Trying mutations in a minibinder against H/ACA ribonucleoprotein complex subunit 2

The target was subunit 2 of the H/ACA ribonucleoprotein complex from Nosematidae, possibly just one domain of it, and the binder was a helical protein of 94 residues.

Target sequence: MEDGKYTPVGQEKNKKILEFITQMSKSKNVRKGVNETTKCINKGTAKLVVIAVDSEPQEITYSLPILCEDKGVPFIHIKSKIALGKSCFVERPVIACCINVLKDKEGLRIEDRIREIIN

Starting binder: EDRFTKFLKAFRKKYRKILRRLSLMRAAMIRTILAIFARYQRARQNINNDDNDNDDDRRRARRLERIIRRILRRLLRRGDRELRRLYREFFPDD

Predicted complex (target, then binder):
Amino acid sequence: MEDGKYTPVGQEKNKKILEFITQMSKSKNVRKGVNETTKCINKGTAKLVVIAVDSEPQEITYSLPILCEDKGVPFIHIKSKIALGKSCFVERPVIACCINVLKDKEGLRIEDRIREIIN
Amino acid sequence: EDRFTKFLKAFRKKYRKILRRLSLMRAAMIRTILAIFARYQRARQNINNDDNDNDDDRRRARRLERIIRRILRRLLRRGDRELRRLYREFFPDD
């Protein structure tokens, strides 16, 4: 693998991830953007990081896997920044976002759903 | 302290204060370098410590350096005169 470059998940899992992000956006559990995602990883509130492989330049997302590895945060690459933007309910591309949950009972259920989707 | 670390410290000092005045794309690339540099410094510090994971930290530092250099090359090709001048100060033979 080239340094910093990742292969996106297959088409079926890509759909499942986008649908999950749509649901999480409706419940206001998503932070979007590389800067916001970075903040969530560093604070320890990010429970899943989603990265689109088609950013231009690609390299502006390369810090996120490094940060996630350091903090033990799961991350997934998906195909399209436009599709991710739609799942985040914005009219522009989104190249990265994270599931940012509170430390309450609902947050624990979201973590369980993340484990099921990753598997 | 190696020359690449010295360069990145100077790079950080020069660009951290002006990020808000740069184009969005250029600012994003510089932020990415700075985020990775923080991890690079930590890996380098661990190499200097007397612990059992020096080979893993050396491998990580080399990986992080390669990523930083890839982003830096893209910035240099985009014609930033101040960045080229700074780079040449530390790497005159390149």

The site centred on the target's stretch from Pro57 to Asp70, mostly helical and mixing hydrophobic with acidic side chains, with Asn35 and an N-terminal loop alongside. The binder faced it with its second and third helices. All structures and effects here came from computational prediction, and none was measured. Each trial mutated the parent sequence, meaning the best binder up to that point.

The first trial put asparagine in place of Ala28, which lay against the target's Ile60 from the second helix. The mutation was expected to hurt binding and was dropped. Asparagine still touched Ile60, but a larger, polar group probably sat poorly against that hydrocarbon side chain.

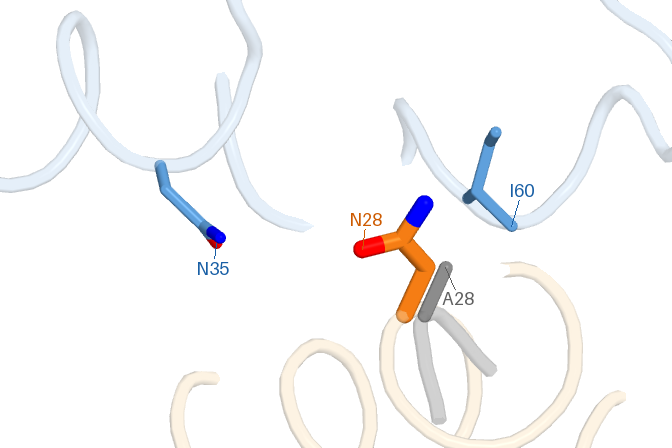
Asparagine in place of Ala28 near the target's Asn35 and Ile60, with the old side chain gray, the new one orange and target residues blue. The close-ups each come from a single predicted structure, whose polar contacts are dashed; the discussion ignores those that don't recur across predictions.

Next came isoleucine in place of Arg39, a second-helix residue that rested on the target's Ile66, Leu67 and Asp70 and formed a salt bridge with the aspartate. This was predicted to boost binding, and it entered the parent sequence. Isoleucine gave up the bridge but touched the same residues, suggesting that a hydrophobic partner for Ile66 and Leu67 was worth more than the charge pair.

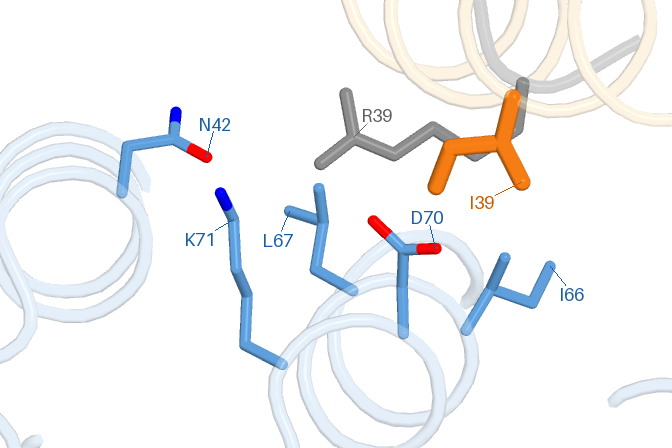
Isoleucine in place of Arg39, with the target's Ile66, Leu67 and Asp70.

The third trial combined arginine in place of Ala35, threonine in place of Ile67, serine in place of Arg70 and leucine in place of Ile71. Ala35 had grazed the target's Ser63. On the third helix, Ile67 had touched the target's Asp3 and Tyr62, Arg70 had paired with Glu2 and Glu59 and leaned on Tyr62, and Ile71 had met Glu59. The set was predicted to diminish binding greatly and was discarded. Arg35 hydrogen-bonded to the target's Asn35 and Leu71 kept Glu59, but Thr67 only brushed Tyr62 and Ser70 made no lasting contact. Thinner cover over the tyrosine may have contributed, though no mutation could be blamed individually.

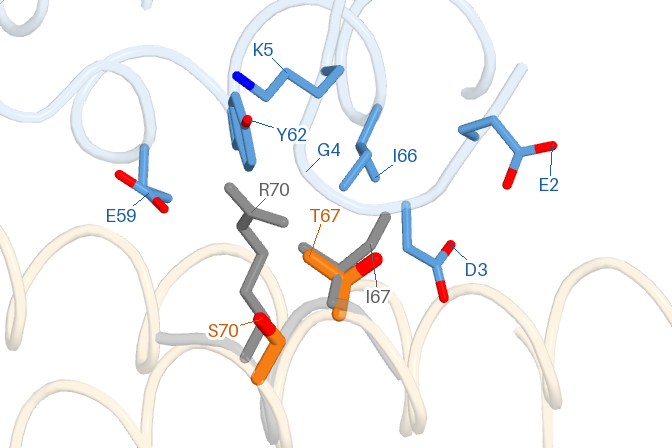
Threonine in place of Ile67 and serine in place of Arg70, near the target's Glu2, Asp3, Glu59 and Tyr62.

Another combination put serine in place of Met29, histidine in place of Arg31, valine in place of Ile36 and tryptophan in place of Ile71. On the target, Met29 had touched Pro57, Arg31 had skimmed Asn35, Ile36 had sat on Ser63 and Ile66, and Ile71 on Glu59. Together they were expected to hurt badly, and none was kept. Val36 held its partners and His31 still skimmed Asn35, but Ser29 left Pro57 and Trp71 lay on Tyr62 and Ile66. The binder shifted, losing a hydrogen bond from its Thr32 to the backbone of the target's Ile60. The bulky tryptophan might have moved it, but the causes could not be separated.

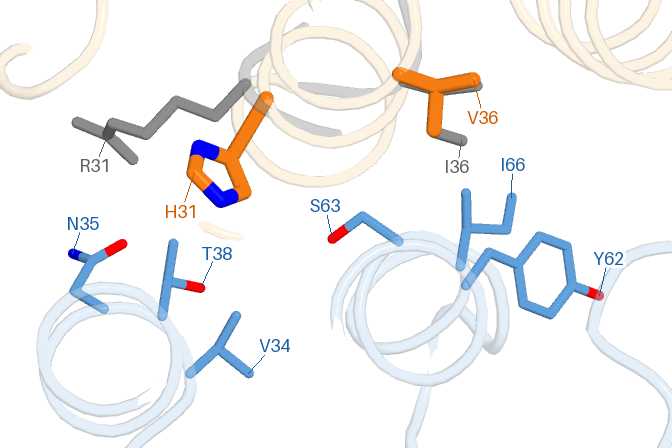
Valine in place of Ile36 and histidine in place of Arg31, near the target's Asn35, Ser63 and Ile66.

Alanine was then tried in place of Leu64, which reached from the third helix to the target's Ile66. Predicted binding diminished, so leucine stayed. Alanine hardly reached Ile66, and although the binder's Arg60 gained contact there, it was probably a poor substitute for leucine's hydrophobic packing.

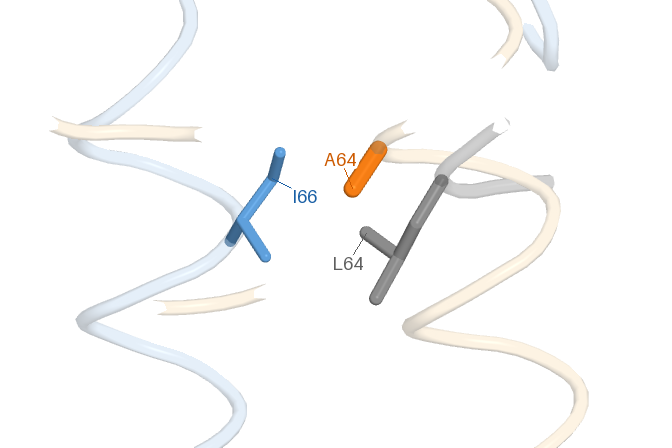
Alanine in place of Leu64, beside the target's Ile66.

The sixth trial put glutamine in place of Arg60, a third-helix residue salt-bridged to the target's Asp70. It was expected to help and was carried forward. Glutamine had no consistent contact with the target, so the contacts did not explain the gain. With the binder's Arg42 also pairing with Asp70, the lost bridge may have been redundant.

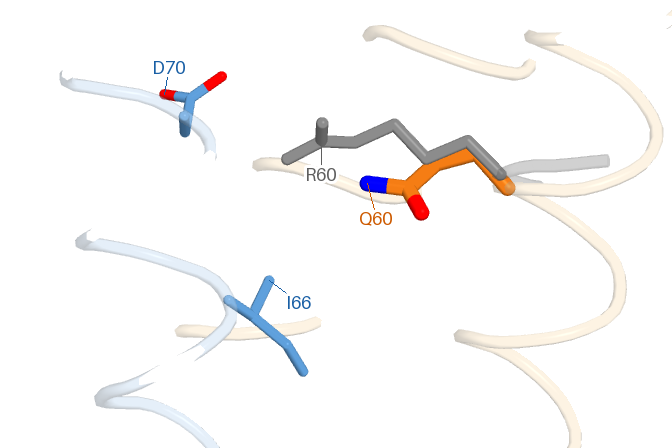
Glutamine in place of Arg60, near the target's Ile66 and Asp70.

Lysine in place of Arg42 altered that second-helix partner of the target's Asp70. Predicted binding was essentially unchanged, and the parent sequence stood. Lysine formed the same salt bridge, so either positive side chain seemed to serve.

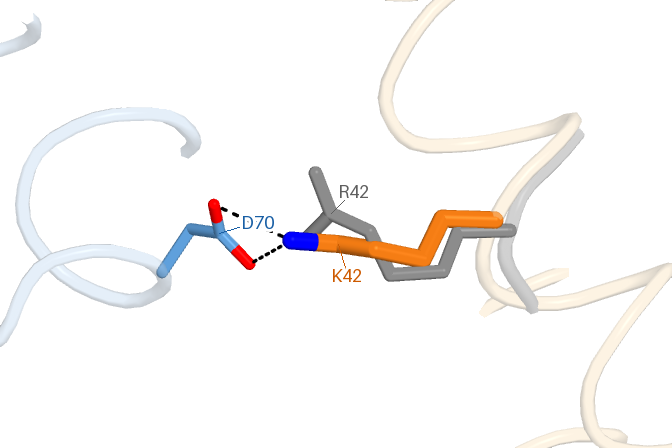
Lysine in place of Arg42, with the target's Asp70.

Leucine then went in place of Arg70, which bridged to the target's Glu2 and Glu59, lay against Glu59 and Tyr62, and sat near the like-charged Lys5. The mutation was expected neither to help nor to hurt, and it was not adopted. Leucine preserved the packing without the bridges. Perhaps those exposed charge pairs were worth little, or relief from Lys5 offset their loss.

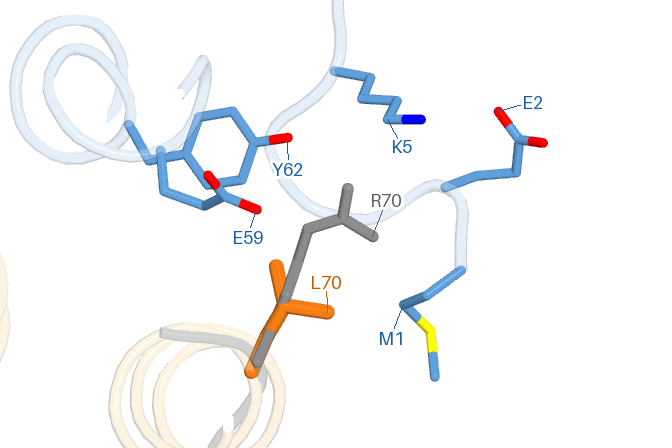
Leucine in place of Arg70, among the target's Glu2, Lys5, Glu59 and Tyr62.

The ninth trial brought leucine in place of Met29, valine in place of Ala43, valine in place of Ile67 and alanine in place of Arg70. Met29 had touched the target's Pro57, Ile67 had touched Asp3 and Tyr62, and Arg70 had held its bridges and packing, while Ala43 had no regular partner. The combination was predicted to boost binding and became the parent sequence. Leu29 spread across the target's Pro57, Glu59 and Ile60, and Val67 added Ile66 to its contacts. Val43 stayed clear, and Ala70 just grazed the glutamates. The binder's Thr32 and Ile71 also gained Tyr62. Broader hydrophobic packing was a plausible reason, though the credit belonged to the whole set.

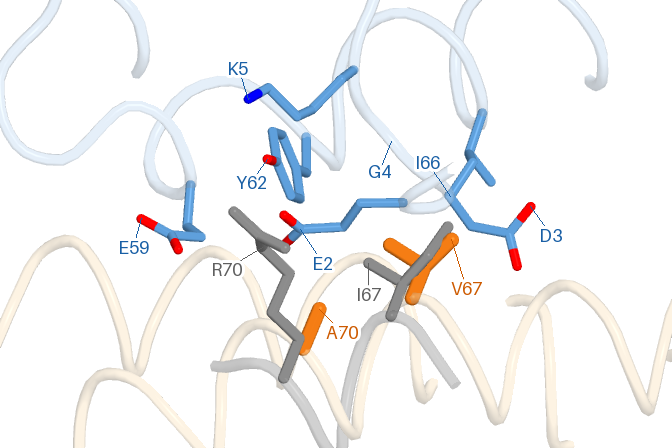
Valine in place of Ile67 and alanine in place of Arg70, near the target's Asp3, Glu59, Tyr62 and Ile66.

Glutamine was tried in place of Ile36, which pressed on the target's Ser63 and Ile66 from the second helix. It was predicted to diminish binding severely and was rejected. The complex could no longer be modelled reliably, leaving no new contacts to read. A polar amide probably could not replace a hydrophobic anchor in the middle of the interface.

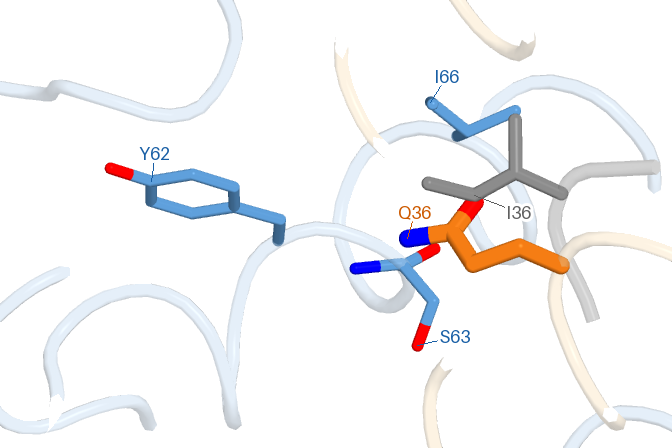
Glutamine in place of Ile36, with the target's Tyr62, Ser63 and Ile66.

Valine in place of Ala28 revisited the contact with the target's Ile60. This was expected to hurt, and alanine remained. Valine touched Ile60, but the binder's Thr32 lost both its backbone hydrogen bond and its contact with the target's Tyr62. Since polar asparagine and hydrophobic valine both fared worse, size was the likely problem.

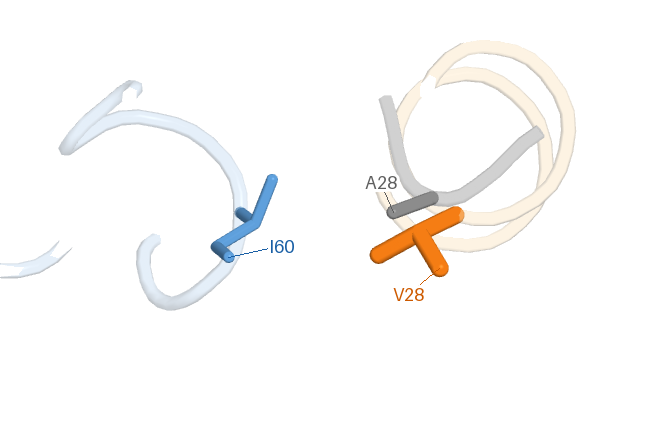
Valine in place of Ala28, beside the target's Ile60.

The twelfth trial put histidine in place of Arg31 alone, where the second-helix arginine only skimmed the target's Asn35. Binding was predicted to diminish sharply, so the mutation was left out. Histidine made no persistent contact, but losing so faint a touch did not explain so large an effect. This mutation may also have contributed to the drop in the fourth trial.

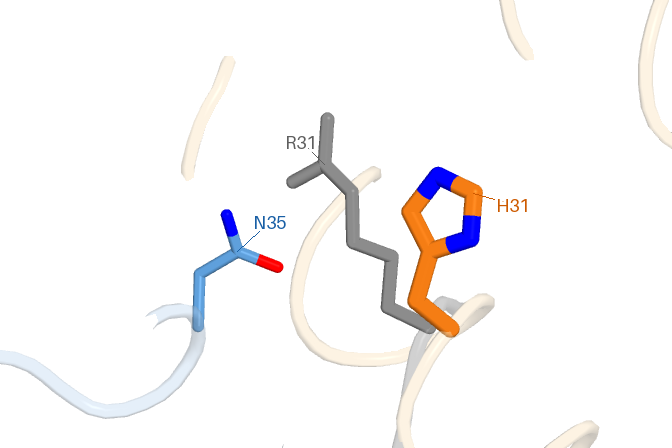
Histidine in place of Arg31, near the target's Asn35.

Asparagine then went in place of Arg66, which lay against the target's Asp3 and formed a salt bridge to it from the third helix. The prediction showed about the same binding, and arginine was retained. Asparagine touched Asp3 and hydrogen-bonded to it, apparently an adequate substitute.

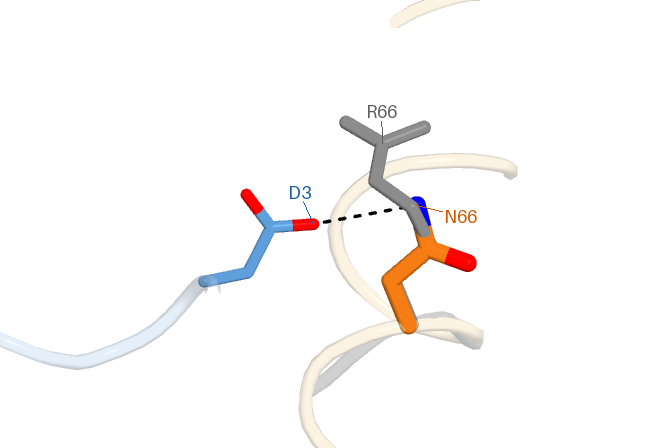
Asparagine in place of Arg66, with the target's Asp3.

Leucine in place of Met25 changed a second-helix contact with the target's Pro57. No real difference in binding was expected, and the parent sequence was kept. Leu25 touched Pro57 while the binder's Leu29 lost it, so the proline stayed covered, probably about as well.

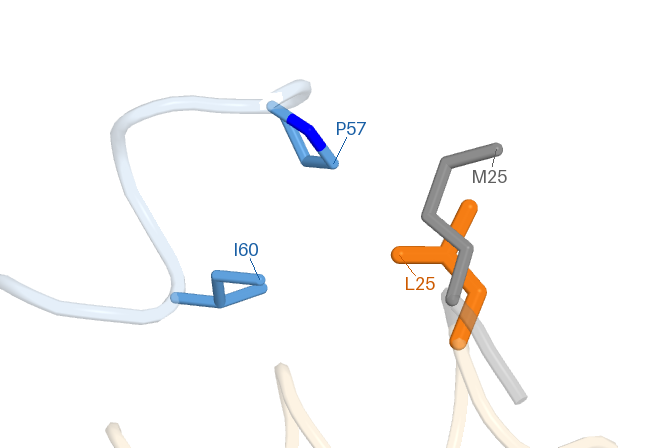
Leucine in place of Met25, near the target's Pro57 and Ile60.

Arginine was put in place of Lys14, a first-helix residue with no stable target contact. Predicted binding held level, and lysine stayed. Arginine also made no contact, as might be expected of a conservative swap away from the interface.

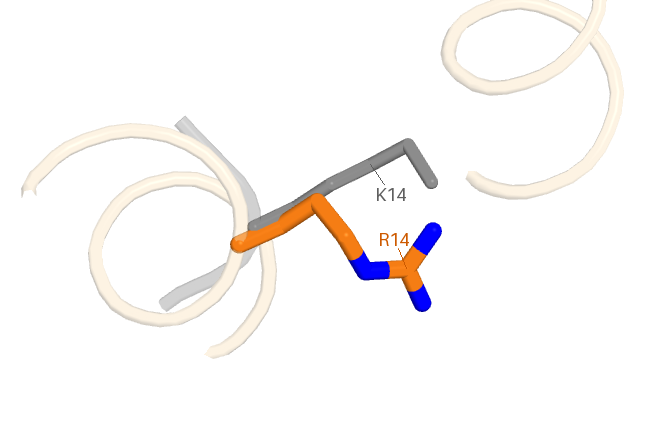
Arginine in place of Lys14, with no target residue close enough to draw.

Another trial put glutamine in place of Arg74, which lay on the target's Pro57 and Glu59 from the third helix and paired with the glutamate. It was expected to have little effect and was not taken up. Glutamine kept the packing and hydrogen-bonded to Glu59, suggesting that the charge was optional.

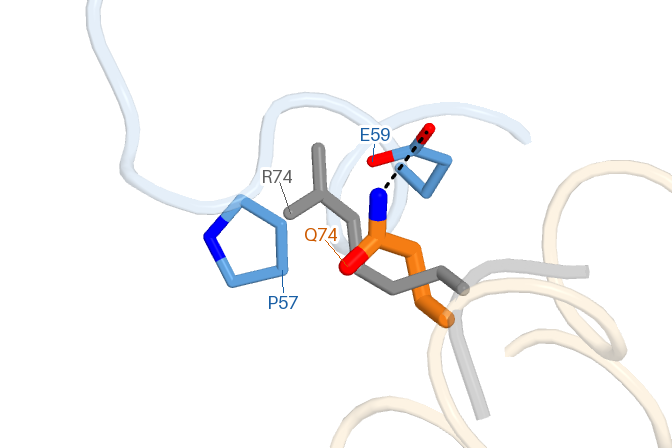
Glutamine in place of Arg74, with the target's Pro57 and Glu59.

The best design was the one from the ninth trial, differing from the start at Leu29, Ile39, Val43, Gln60, Val67 and Ala70. It was predicted to bind far better than the starting binder, with a confidently modelled interface.

Final binder: EDRFTKFLKAFRKKYRKILRRLSLMRAALIRTILAIFAIYQRVRQNINNDDNDNDDDRRQARRLERVIRAILRRLLRRGDRELRRLYREFFPDD

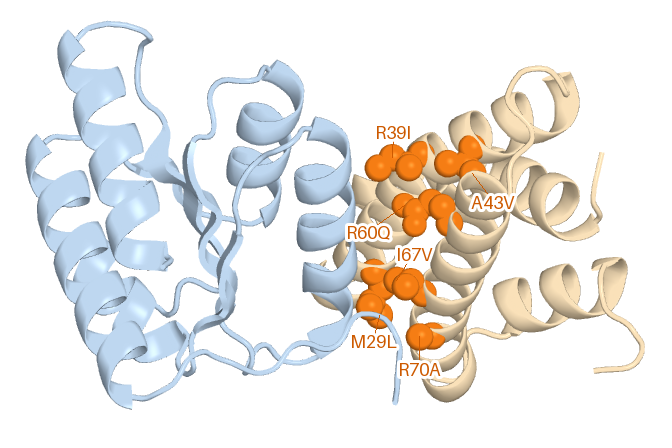
The whole final complex, with the target pale blue, the binder pale orange and side chains that differ from the start as orange spheres.

The predictions favored hydrophobic cover along the target's helix, with the binder's Ile36, Ile39 and Leu64 gathered around the target's Ile66, and Ile39 also reaching Leu67. The binder's Leu29, Val67 and Ile71 extended that cover toward the target's Pro57, Ile60 and Tyr62, although none was tested alone, and methionine or leucine served at binder position 25. Position 28 did best as a small alanine, probably leaving room for the binder's Thr32 to hydrogen-bond to the target's backbone.

Despite the site's acidic residues, the predictions asked for few salt bridges. Either arginine or lysine suited binder position 42, neutral hydrogen-bond donors sufficed at 66 and 74, position 70 tolerated leucine, and 39 and 60 did better without arginine. They disfavored extra bulk at 28, polar glutamine at 36, a shortened side chain at 64 and, for reasons the contacts left unclear, histidine in place of Arg31.